Client: The target is a DUF6924 domain-containing protein from an unclassified Siphonobacter.

Target sequence: MATIPETEFPLILRTDFSNNDLVNMLYEEALKGNQEDEYTPYVEVLNDQSFEGFTPQDLLKLIPKDYAHNFMFILDSLTIQHPEHPFICLSLSEFTFGETLRFIPKELYILESNLFTANMLFEEFIDKTDIDGIFRATGWYS

Starting nanobody, numbered sequentially: QVQLQESGGGLVQAGGSLRLSCAASGNIFGFLWMGWYRQAPGKEREFVAAIKSRDSTDYADSVKGRFTISRDNAKNTVYLQMNSLKPEDTAVYYCASESITYWGQGTQVTVSS

The two are predicted to dock like this:
């Protein structure tokens, strides 16, 4: 019985429960934030095995009415298998509802901080992905 | 669920052309990113081409000038026009959408010398 909880901060939701050691290491990398600016992302990790194998489309059906967040992050099988371990950012905003974006773990804080504050829209991040479709914040601070 | 169906692969002689299609179905729309990857036997899957919002496009260096990605939003279909094909283009070609979240099953392209 899988339910998406109401939480104070946006979720990182896990859907592949193989390789706990790698997943724990990826959480540590994703949650480091920006140490130069002393920014730690405000997110909550959900390690509920009842979500094993769920796709973003499956998760959209479970979003509670009046859900507080306009995005969530997902760690899925491709996150584990891909050499750069890209997470998913799933848009819950009205005009991009259900759209997804892949991003490397260390850049989670950029997505969290800008989407949370509405400083940037989800589609702006899509436009800033590298040519292969993965957001790596290439050229972001240079 | 979003489903991607590739078609148009086949056997072609070097210097020839093929056009691949990727039809998207299911709970779709707002596809801000669609693209093509390919995987040759014994190699890792590699980026080929992408189309983004307002139809801006990107290409891998190895195909630039020879391949053209385009989109027909009315048909929810993305195309890869492949010209001046080389044996090195031999691979299974995969369509991807919503960054690399959804993948098709692939279509084989074989370029004989």
């Amino acid at each position: 019985m899988a339910t998406i909880p109401e939480t104070e901060f946006p979720l990182i939701l896990r859907t592949d429960f193989s390789n706990n050691d790698l997943v724990n290491m990826l959480y540590e990398e994703a949650l480091k934030g920006n140490q130069e600016d002393e920014y730690t992302p405000y997110v909550e990790v959900l390690n509920d095995q009842s979500f094993e194998g769920f796709t973003p489309q499956d998760l959209l059906k479970l979003i509670p009415k009046d859900y507080a967040h306009n995005f969530m992050f997902i760690l899925d099988s491709l996150t584990i298998q891909h050499p750069e371990h890209p997470f998913i950012c799933l848009s819950l905003s009205e005009f991009t509802f259900g759209e997804t974006l892949r991003f490397i773990p260390k850049e989670l804080y950029i997505l969290e901080s800008n989407l949370f504050t509405a400083n940037m829209l989800f589609e702006e991040f899509i436009d800033k992905t590298d040519i292969d479709g993965i957001f790596r914040a290439t050229g972001w601070y240079s | 669920q979003v489903q991607l169906q590739e078609s148009g692969g086949g056997l072609v002689q070097a210097g020839g052309s093929l056009r691949l299609s990727c039809a998207a179905s299911g709970n779709i729309f707002g596809f801000l990113w669609m693209g093509w990857y390919r995987q040759a036997p014994g190699k890792e899957r590699e980026f080929v081409a992408a189309i983004k919002s307002r139809d801006s496009t990107d290409y891998a260096d190895s195909v630039k000038g020879r391949f053209t990605i385009s989109r027909d939003n009315a048909k929810n279909t993305v195309y890869l026009q492949m010209n001046s094909l080389k044996p090195e283009d031999t691979a299974v070609y995969y369509c991807a959408s919503e960054s690399i979240t959804y993948w098709g099953q692939g279509t084989q392209v074989t370029v004989s010398s």

Consultant: All structures here are predicted, and every verdict on binding is computed from them rather than measured.

Client: The first step changes the binder's isoleucine 28 to leucine and aspartate 58 to asparagine. What happens?

Consultant: Ile28, in CDR1, has no lasting contact, while Asp58, in CDR2, rests against target Ile131. Predicted affinity is about level, so the starting design remains the reference. Asn58 keeps that contact, suggesting the charge matters little, and Leu28 stays clear of the target.

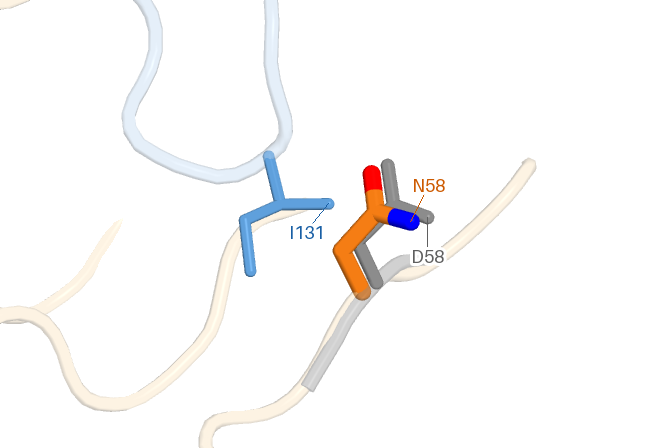
Aspartate 58 to asparagine beside target Ile131, with old side chains gray, new ones orange and target residues blue. Here and below, any dashes link polar atoms that lie close in one sampled model; a bond that most other predictions lack is treated as absent in the text.

Client: What about glycine 30 to tyrosine, aspartate 58 to glutamate and serine 99 to threonine?

Consultant: Gly30 grazes target Glu99, and Asp58 meets target Ile131. The binder's Ser99, in CDR3, lies against target Leu101 and Arg102 and hydrogen-bonds to the backbone of Arg102 and Gly133. The variant scores below the reference and is dropped. It has no reliable pose, and no single edit can be blamed.

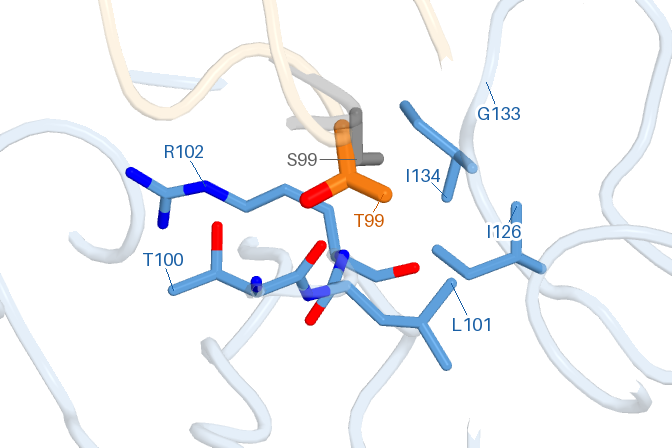
Serine 99 to threonine, overlaid on the earlier pose, near target Leu101, Arg102 and Gly133.

Client: And tryptophan 33 to methionine?

Consultant: Trp33, in CDR1, covers target Asp132 and Gly133. Predicted affinity is far lower, with no dependable placement, so Trp33 stays. A flexible chain probably cannot replace a broad, flat ring against this loop.

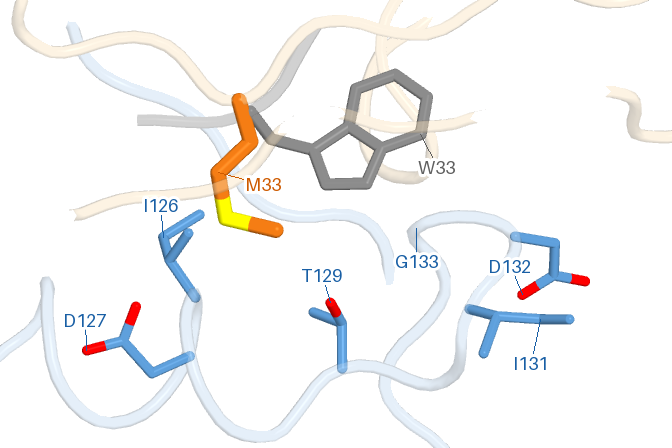
Tryptophan 33 to methionine, overlaid on the earlier pose, near target Asp132 and Gly133.

Client: How do leucine 32 to arginine and aspartate 58 to tyrosine fare?

Consultant: Leu32, in CDR1, touches target Ile126, and Asp58 touches target Ile131. This pair scores far above the reference and replaces it. Arg32 keeps the Ile126 contact and adds a salt bridge to target Glu99, while Tyr58 lies against Ile131. Binder Gln1, Val2 and Asn27 also gain backbone hydrogen bonds to target Gln57. Charge pairing and a ring against a hydrophobic side chain could both help, but their shares are unknown.

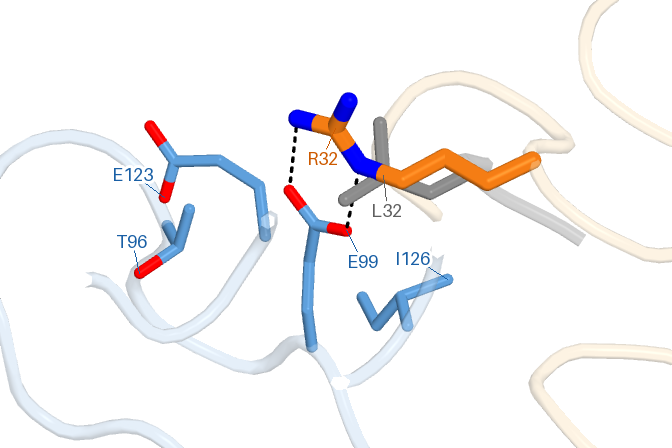
Leucine 32 to arginine near target Glu99 and Ile126.

Client: Suppose we change tyrosine 58 to leucine.

Consultant: Tyr58 leans on target Ile131. With leucine, predicted affinity is far lower and the pose uncertain, so the tyrosine is kept. Hydrophobicity alone evidently isn't enough. Shape may matter, since the smaller aspartate and asparagine both held this contact in earlier designs.

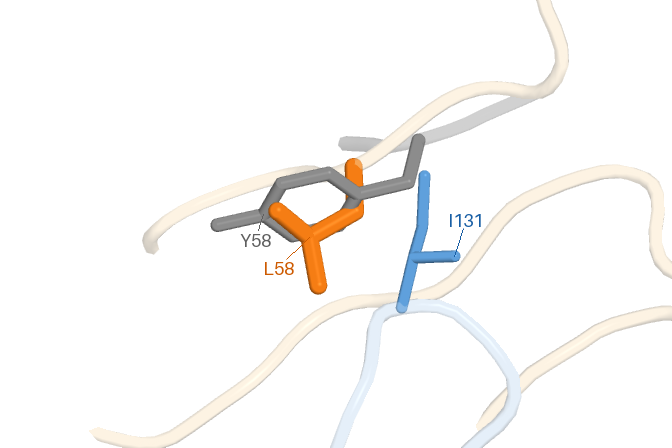
Tyrosine 58 to leucine beside target Ile131.

Client: What does serine 99 to aspartate do?

Consultant: In this reference, Ser99 sits against target Leu101 and Gly133. The edit scores far below it, gives no trustworthy pose and is discarded. Burying a negative charge beside a leucine is probably costly, even with target Arg102 nearby.

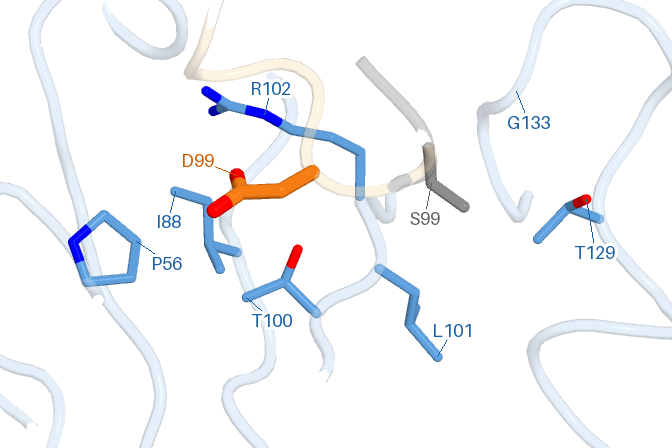
Serine 99 to aspartate, overlaid on the earlier pose, near target Leu101, Arg102 and Gly133.

Client: And tryptophan 33 to threonine with tyrosine 58 to methionine?

Consultant: Trp33 covers target Asp132 and Gly133 and hydrogen-bonds to the backbone of Ile131, the residue Tyr58 touches. Predicted affinity is far lower, without a settled pose, and both rings stay. Replacing either was already costly alone, so both edits may contribute.

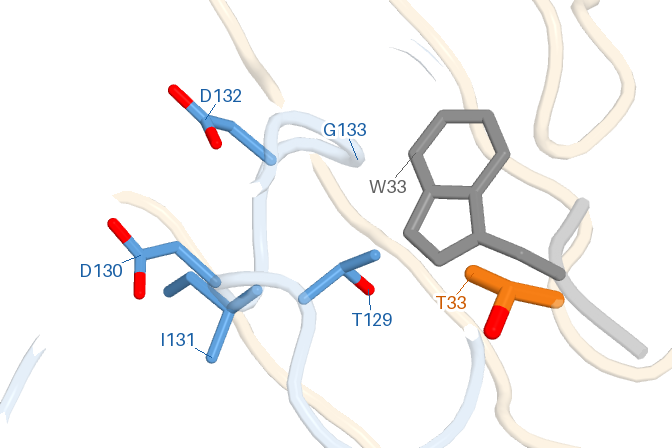
Tryptophan 33 to threonine, overlaid on the earlier pose, near target Ile131, Asp132 and Gly133.

Client: What of alanine 50 to isoleucine, serine 99 to glycine and threonine 101 to valine?

Consultant: Ala50, in CDR2, brushes target Ile131, and Ser99 meets target Leu101 and Gly133. The binder's Thr101, in CDR3, touches and hydrogen-bonds to target Thr100. The trio scores far below the reference, which stands. No convincing complex emerges. Valine lacks threonine's hydrogen-bonding hydroxyl, but the other edits could equally be responsible.

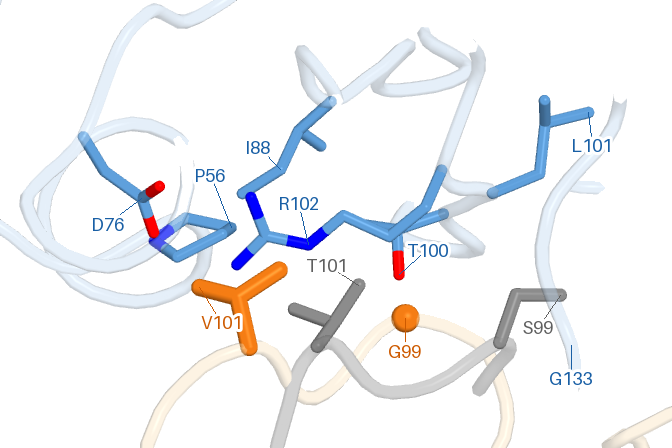
Serine 99 to glycine and threonine 101 to valine, overlaid on the earlier pose, near target Thr100, Leu101 and Gly133.

Client: Now take phenylalanine 29 to leucine, lysine 52 to arginine and glutamate 98 to glycine.

Consultant: Phe29, in CDR1, rests on target Gly98 and Glu99. Lys52, in CDR2, hydrogen-bonds to the backbone of target Asp127 and Thr129, and Glu98, in CDR3, hydrogen-bonds to target Thr100. Predicted affinity is higher, making this the reference.

Arg52 also reaches the backbone of target Asp130, the binder's Gly98 keeps a backbone bond to target Thr100, and Leu29 only skims the surface. Binder Gln1 and Asn27 lose their backbone bonds to target Gln57. Arginine's extra hydrogen-bond donors may help, as may removing an acid near target Glu99, but neither is isolated.

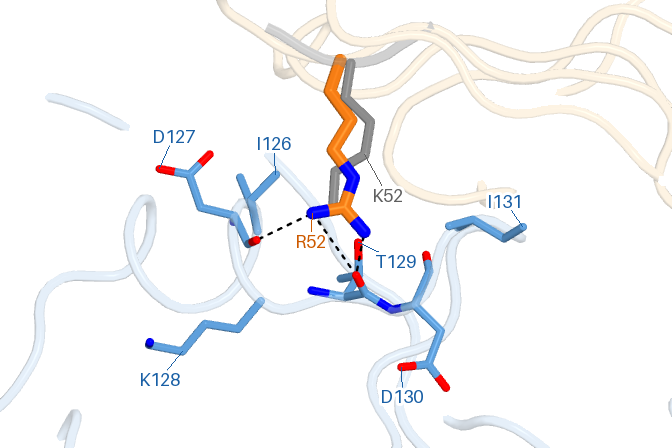
Lysine 52 to arginine near target Asp127, Thr129 and Asp130.

Client: How about glycine 98 to glutamate, serine 99 to histidine and threonine 101 to asparagine?

Consultant: Gly98 bonds through its backbone to target Thr100, and Ser99 touches target Leu101. Thr101 meets target Pro56 and hydrogen-bonds to Thr100. The result scores far below the reference and is set aside. With no reliable pose the cause is unclear, though earlier references accommodated Glu98, which points toward the other two edits.

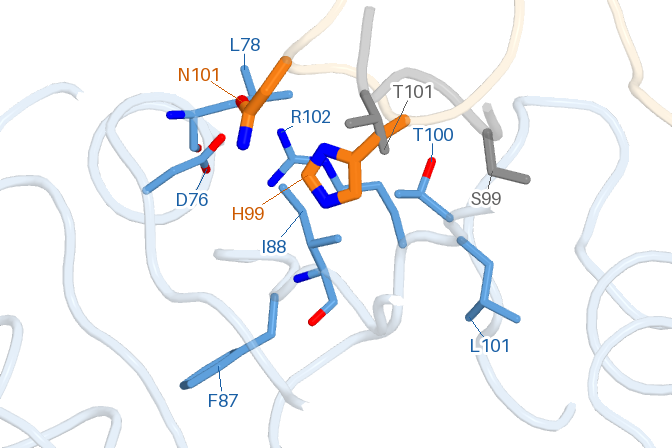
Serine 99 to histidine and threonine 101 to asparagine, overlaid on the earlier pose, near target Thr100, Leu101 and Arg102.

Client: And arginine 52 to serine, serine 53 to threonine and serine 99 to aspartate?

Consultant: Arg52 bonds to the target backbone at Asp127, Thr129 and Asp130. Ser53 grazes target Asp127, and Ser99 meets target Leu101. Predicted affinity is far lower, the placement is doubtful, and nothing carries forward. Asp99 was already damaging alone, so this says little about positions 52 and 53.

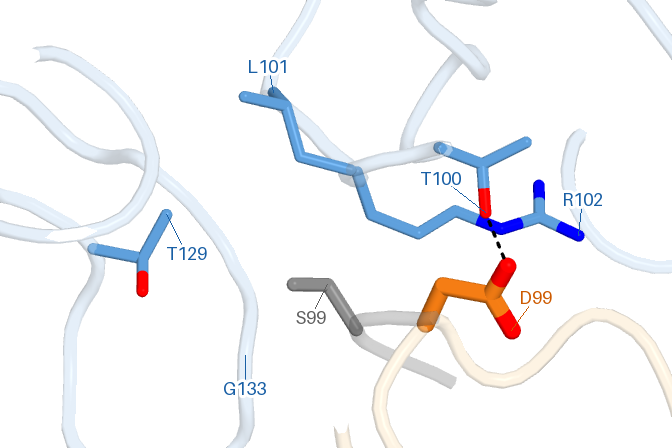
Serine 99 to aspartate near target Leu101, Arg102 and Gly133.

Client: What comes of isoleucine 28 to asparagine?

Consultant: Ile28 makes no persistent contact. The variant scores level with the reference and isn't adopted. Asn28 also stays off the target, which likely explains the tolerance.

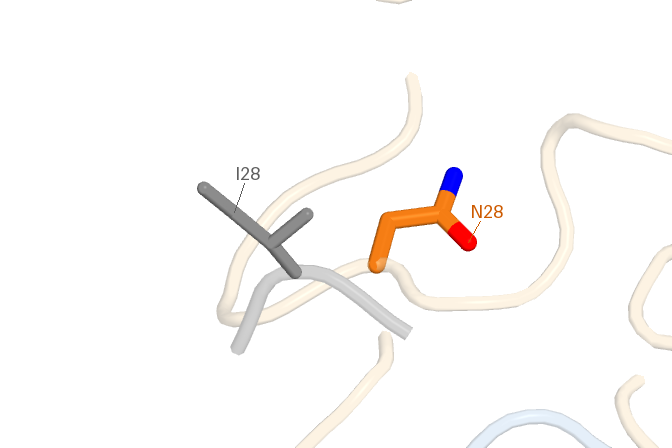
Isoleucine 28 to asparagine, with the old binder overlaid on the new pose and no target residue close enough to draw.

Client: And arginine 54 to serine?

Consultant: Arg54, in CDR2, has no stable partner on the target. Predicted affinity is higher, and this becomes the reference. Ser54 has no partner either. Binder Arg32 lies closer against target Glu99, while Arg52 loses its bond to the backbone of target Asp127. These contacts don't explain the gain.

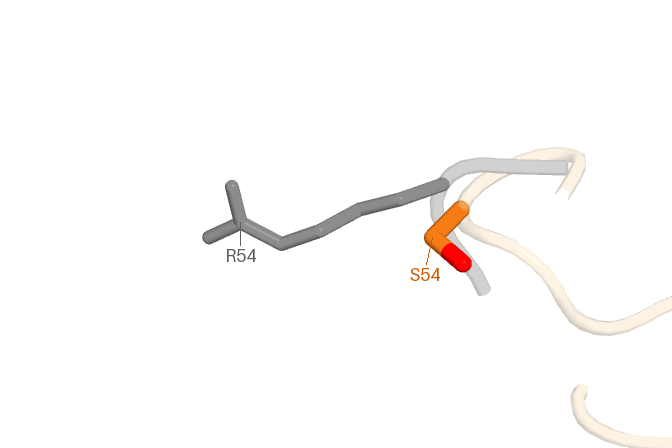
Arginine 54 to serine, with no target residue close enough to draw.

Client: What about tyrosine 59 to leucine with threonine 101 to tyrosine?

Consultant: Tyr59, in CDR2, brushes target Ile131, while Thr101 touches target Pro56 and hydrogen-bonds to Thr100. The pair scores far below the reference, lacks a credible pose and is dropped. A ring may not fit where threonine sits, though Leu59 could contribute.

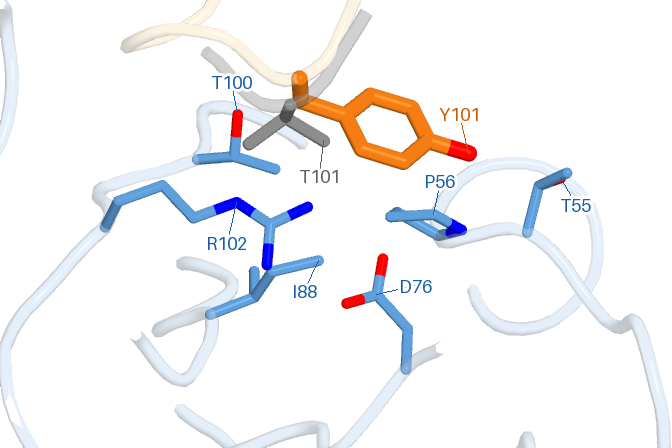
Threonine 101 to tyrosine near target Pro56 and Thr100.

Client: And serine 99 to glycine with threonine 101 to aspartate?

Consultant: Ser99 meets target Leu101, and Thr101 sits against target Pro56 and Thr100. Predicted affinity is far lower, with no firm placement, so the reference holds. Glycine may loosen CDR3, and aspartate may bury a charge; the two effects can't be separated.

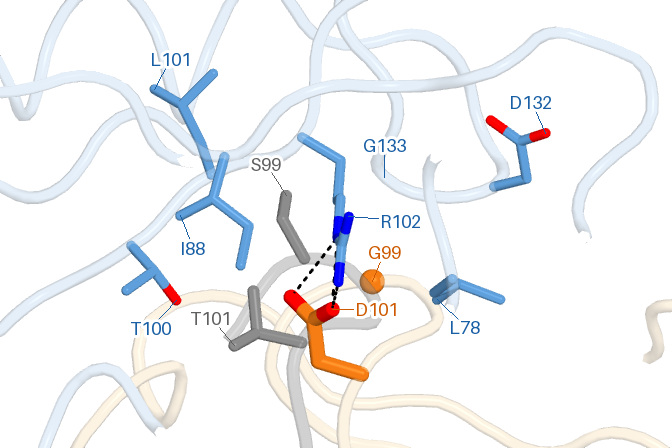
Threonine 101 to aspartate and serine 99 to glycine near target Thr100, Leu101 and Arg102.

Client: How do isoleucine 28 to asparagine and serine 99 to phenylalanine fare?

Consultant: Ile28 is away from the target, and Ser99 touches target Leu101. The combination scores above the reference and takes its place. Phe99 contacts target Leu101, Ile126, Thr129 and Gly133, while Asn28 stays clear. Binder Leu29 gains contact with target Gln57, and Arg52 loses a hydrogen bond to target Thr129.

Asn28 alone was neutral in an earlier reference, so Phe99 is the likely contributor. Its ring seems to fill a largely nonpolar hollow that serine leaves partly empty.

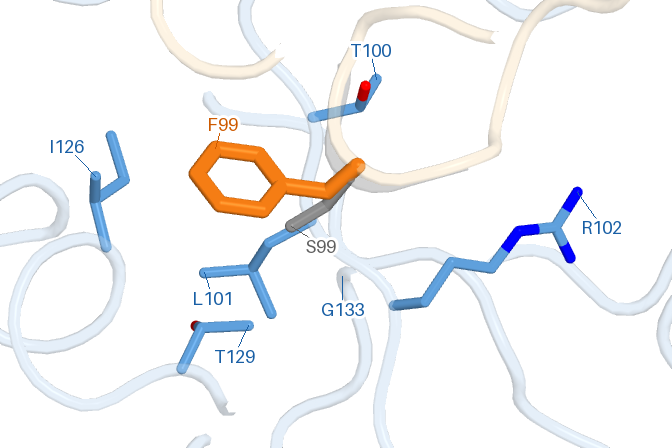
Serine 99 to phenylalanine among target Leu101, Ile126, Thr129 and Gly133.

Client: Which design is best overall?

Consultant: That last one, with a confident modelled interface and predicted affinity far higher than at the start. It carries Asn28, Leu29, Arg32, Arg52, Ser54, Tyr58, Gly98 and Phe99.

Final sequence: QVQLQESGGGLVQAGGSLRLSCAASGNNLGFRWMGWYRQAPGKEREFVAAIRSSDSTYYADSVKGRFTISRDNAKNTVYLQMNSLKPEDTAVYYCASGFITYWGQGTQVTVSS

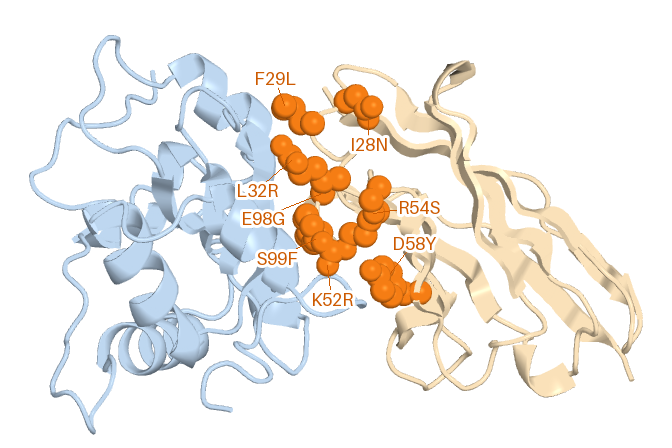
The whole final complex, with the target pale blue, the binder pale orange and side chains that differ from the start as orange spheres.

Client: So what does this target want from a binder?

Consultant: The predictions favor aromatic rings along the target loop from Ile131 to Gly133: binder Trp33 and Tyr58, alongside the unvaried Tyr37 and Phe47. They favor a large nonpolar ring at binder position 99, next to the unvaried Ile100, which meets target Leu78, Arg102 and Ile134.

Arginine appears to suit position 32, pairing with target Glu99, and position 52, bonding to target backbone, though both arrived with other edits. Serine is preferred to arginine at 54 for unclear reasons, and position 28 is tolerant.

The predictions argue against methionine at 33, leucine at 58 and aspartate at 99. They also favor keeping the small, hydrogen-bonding Thr101: every variant replacing it scores far below its reference, although none changes it alone.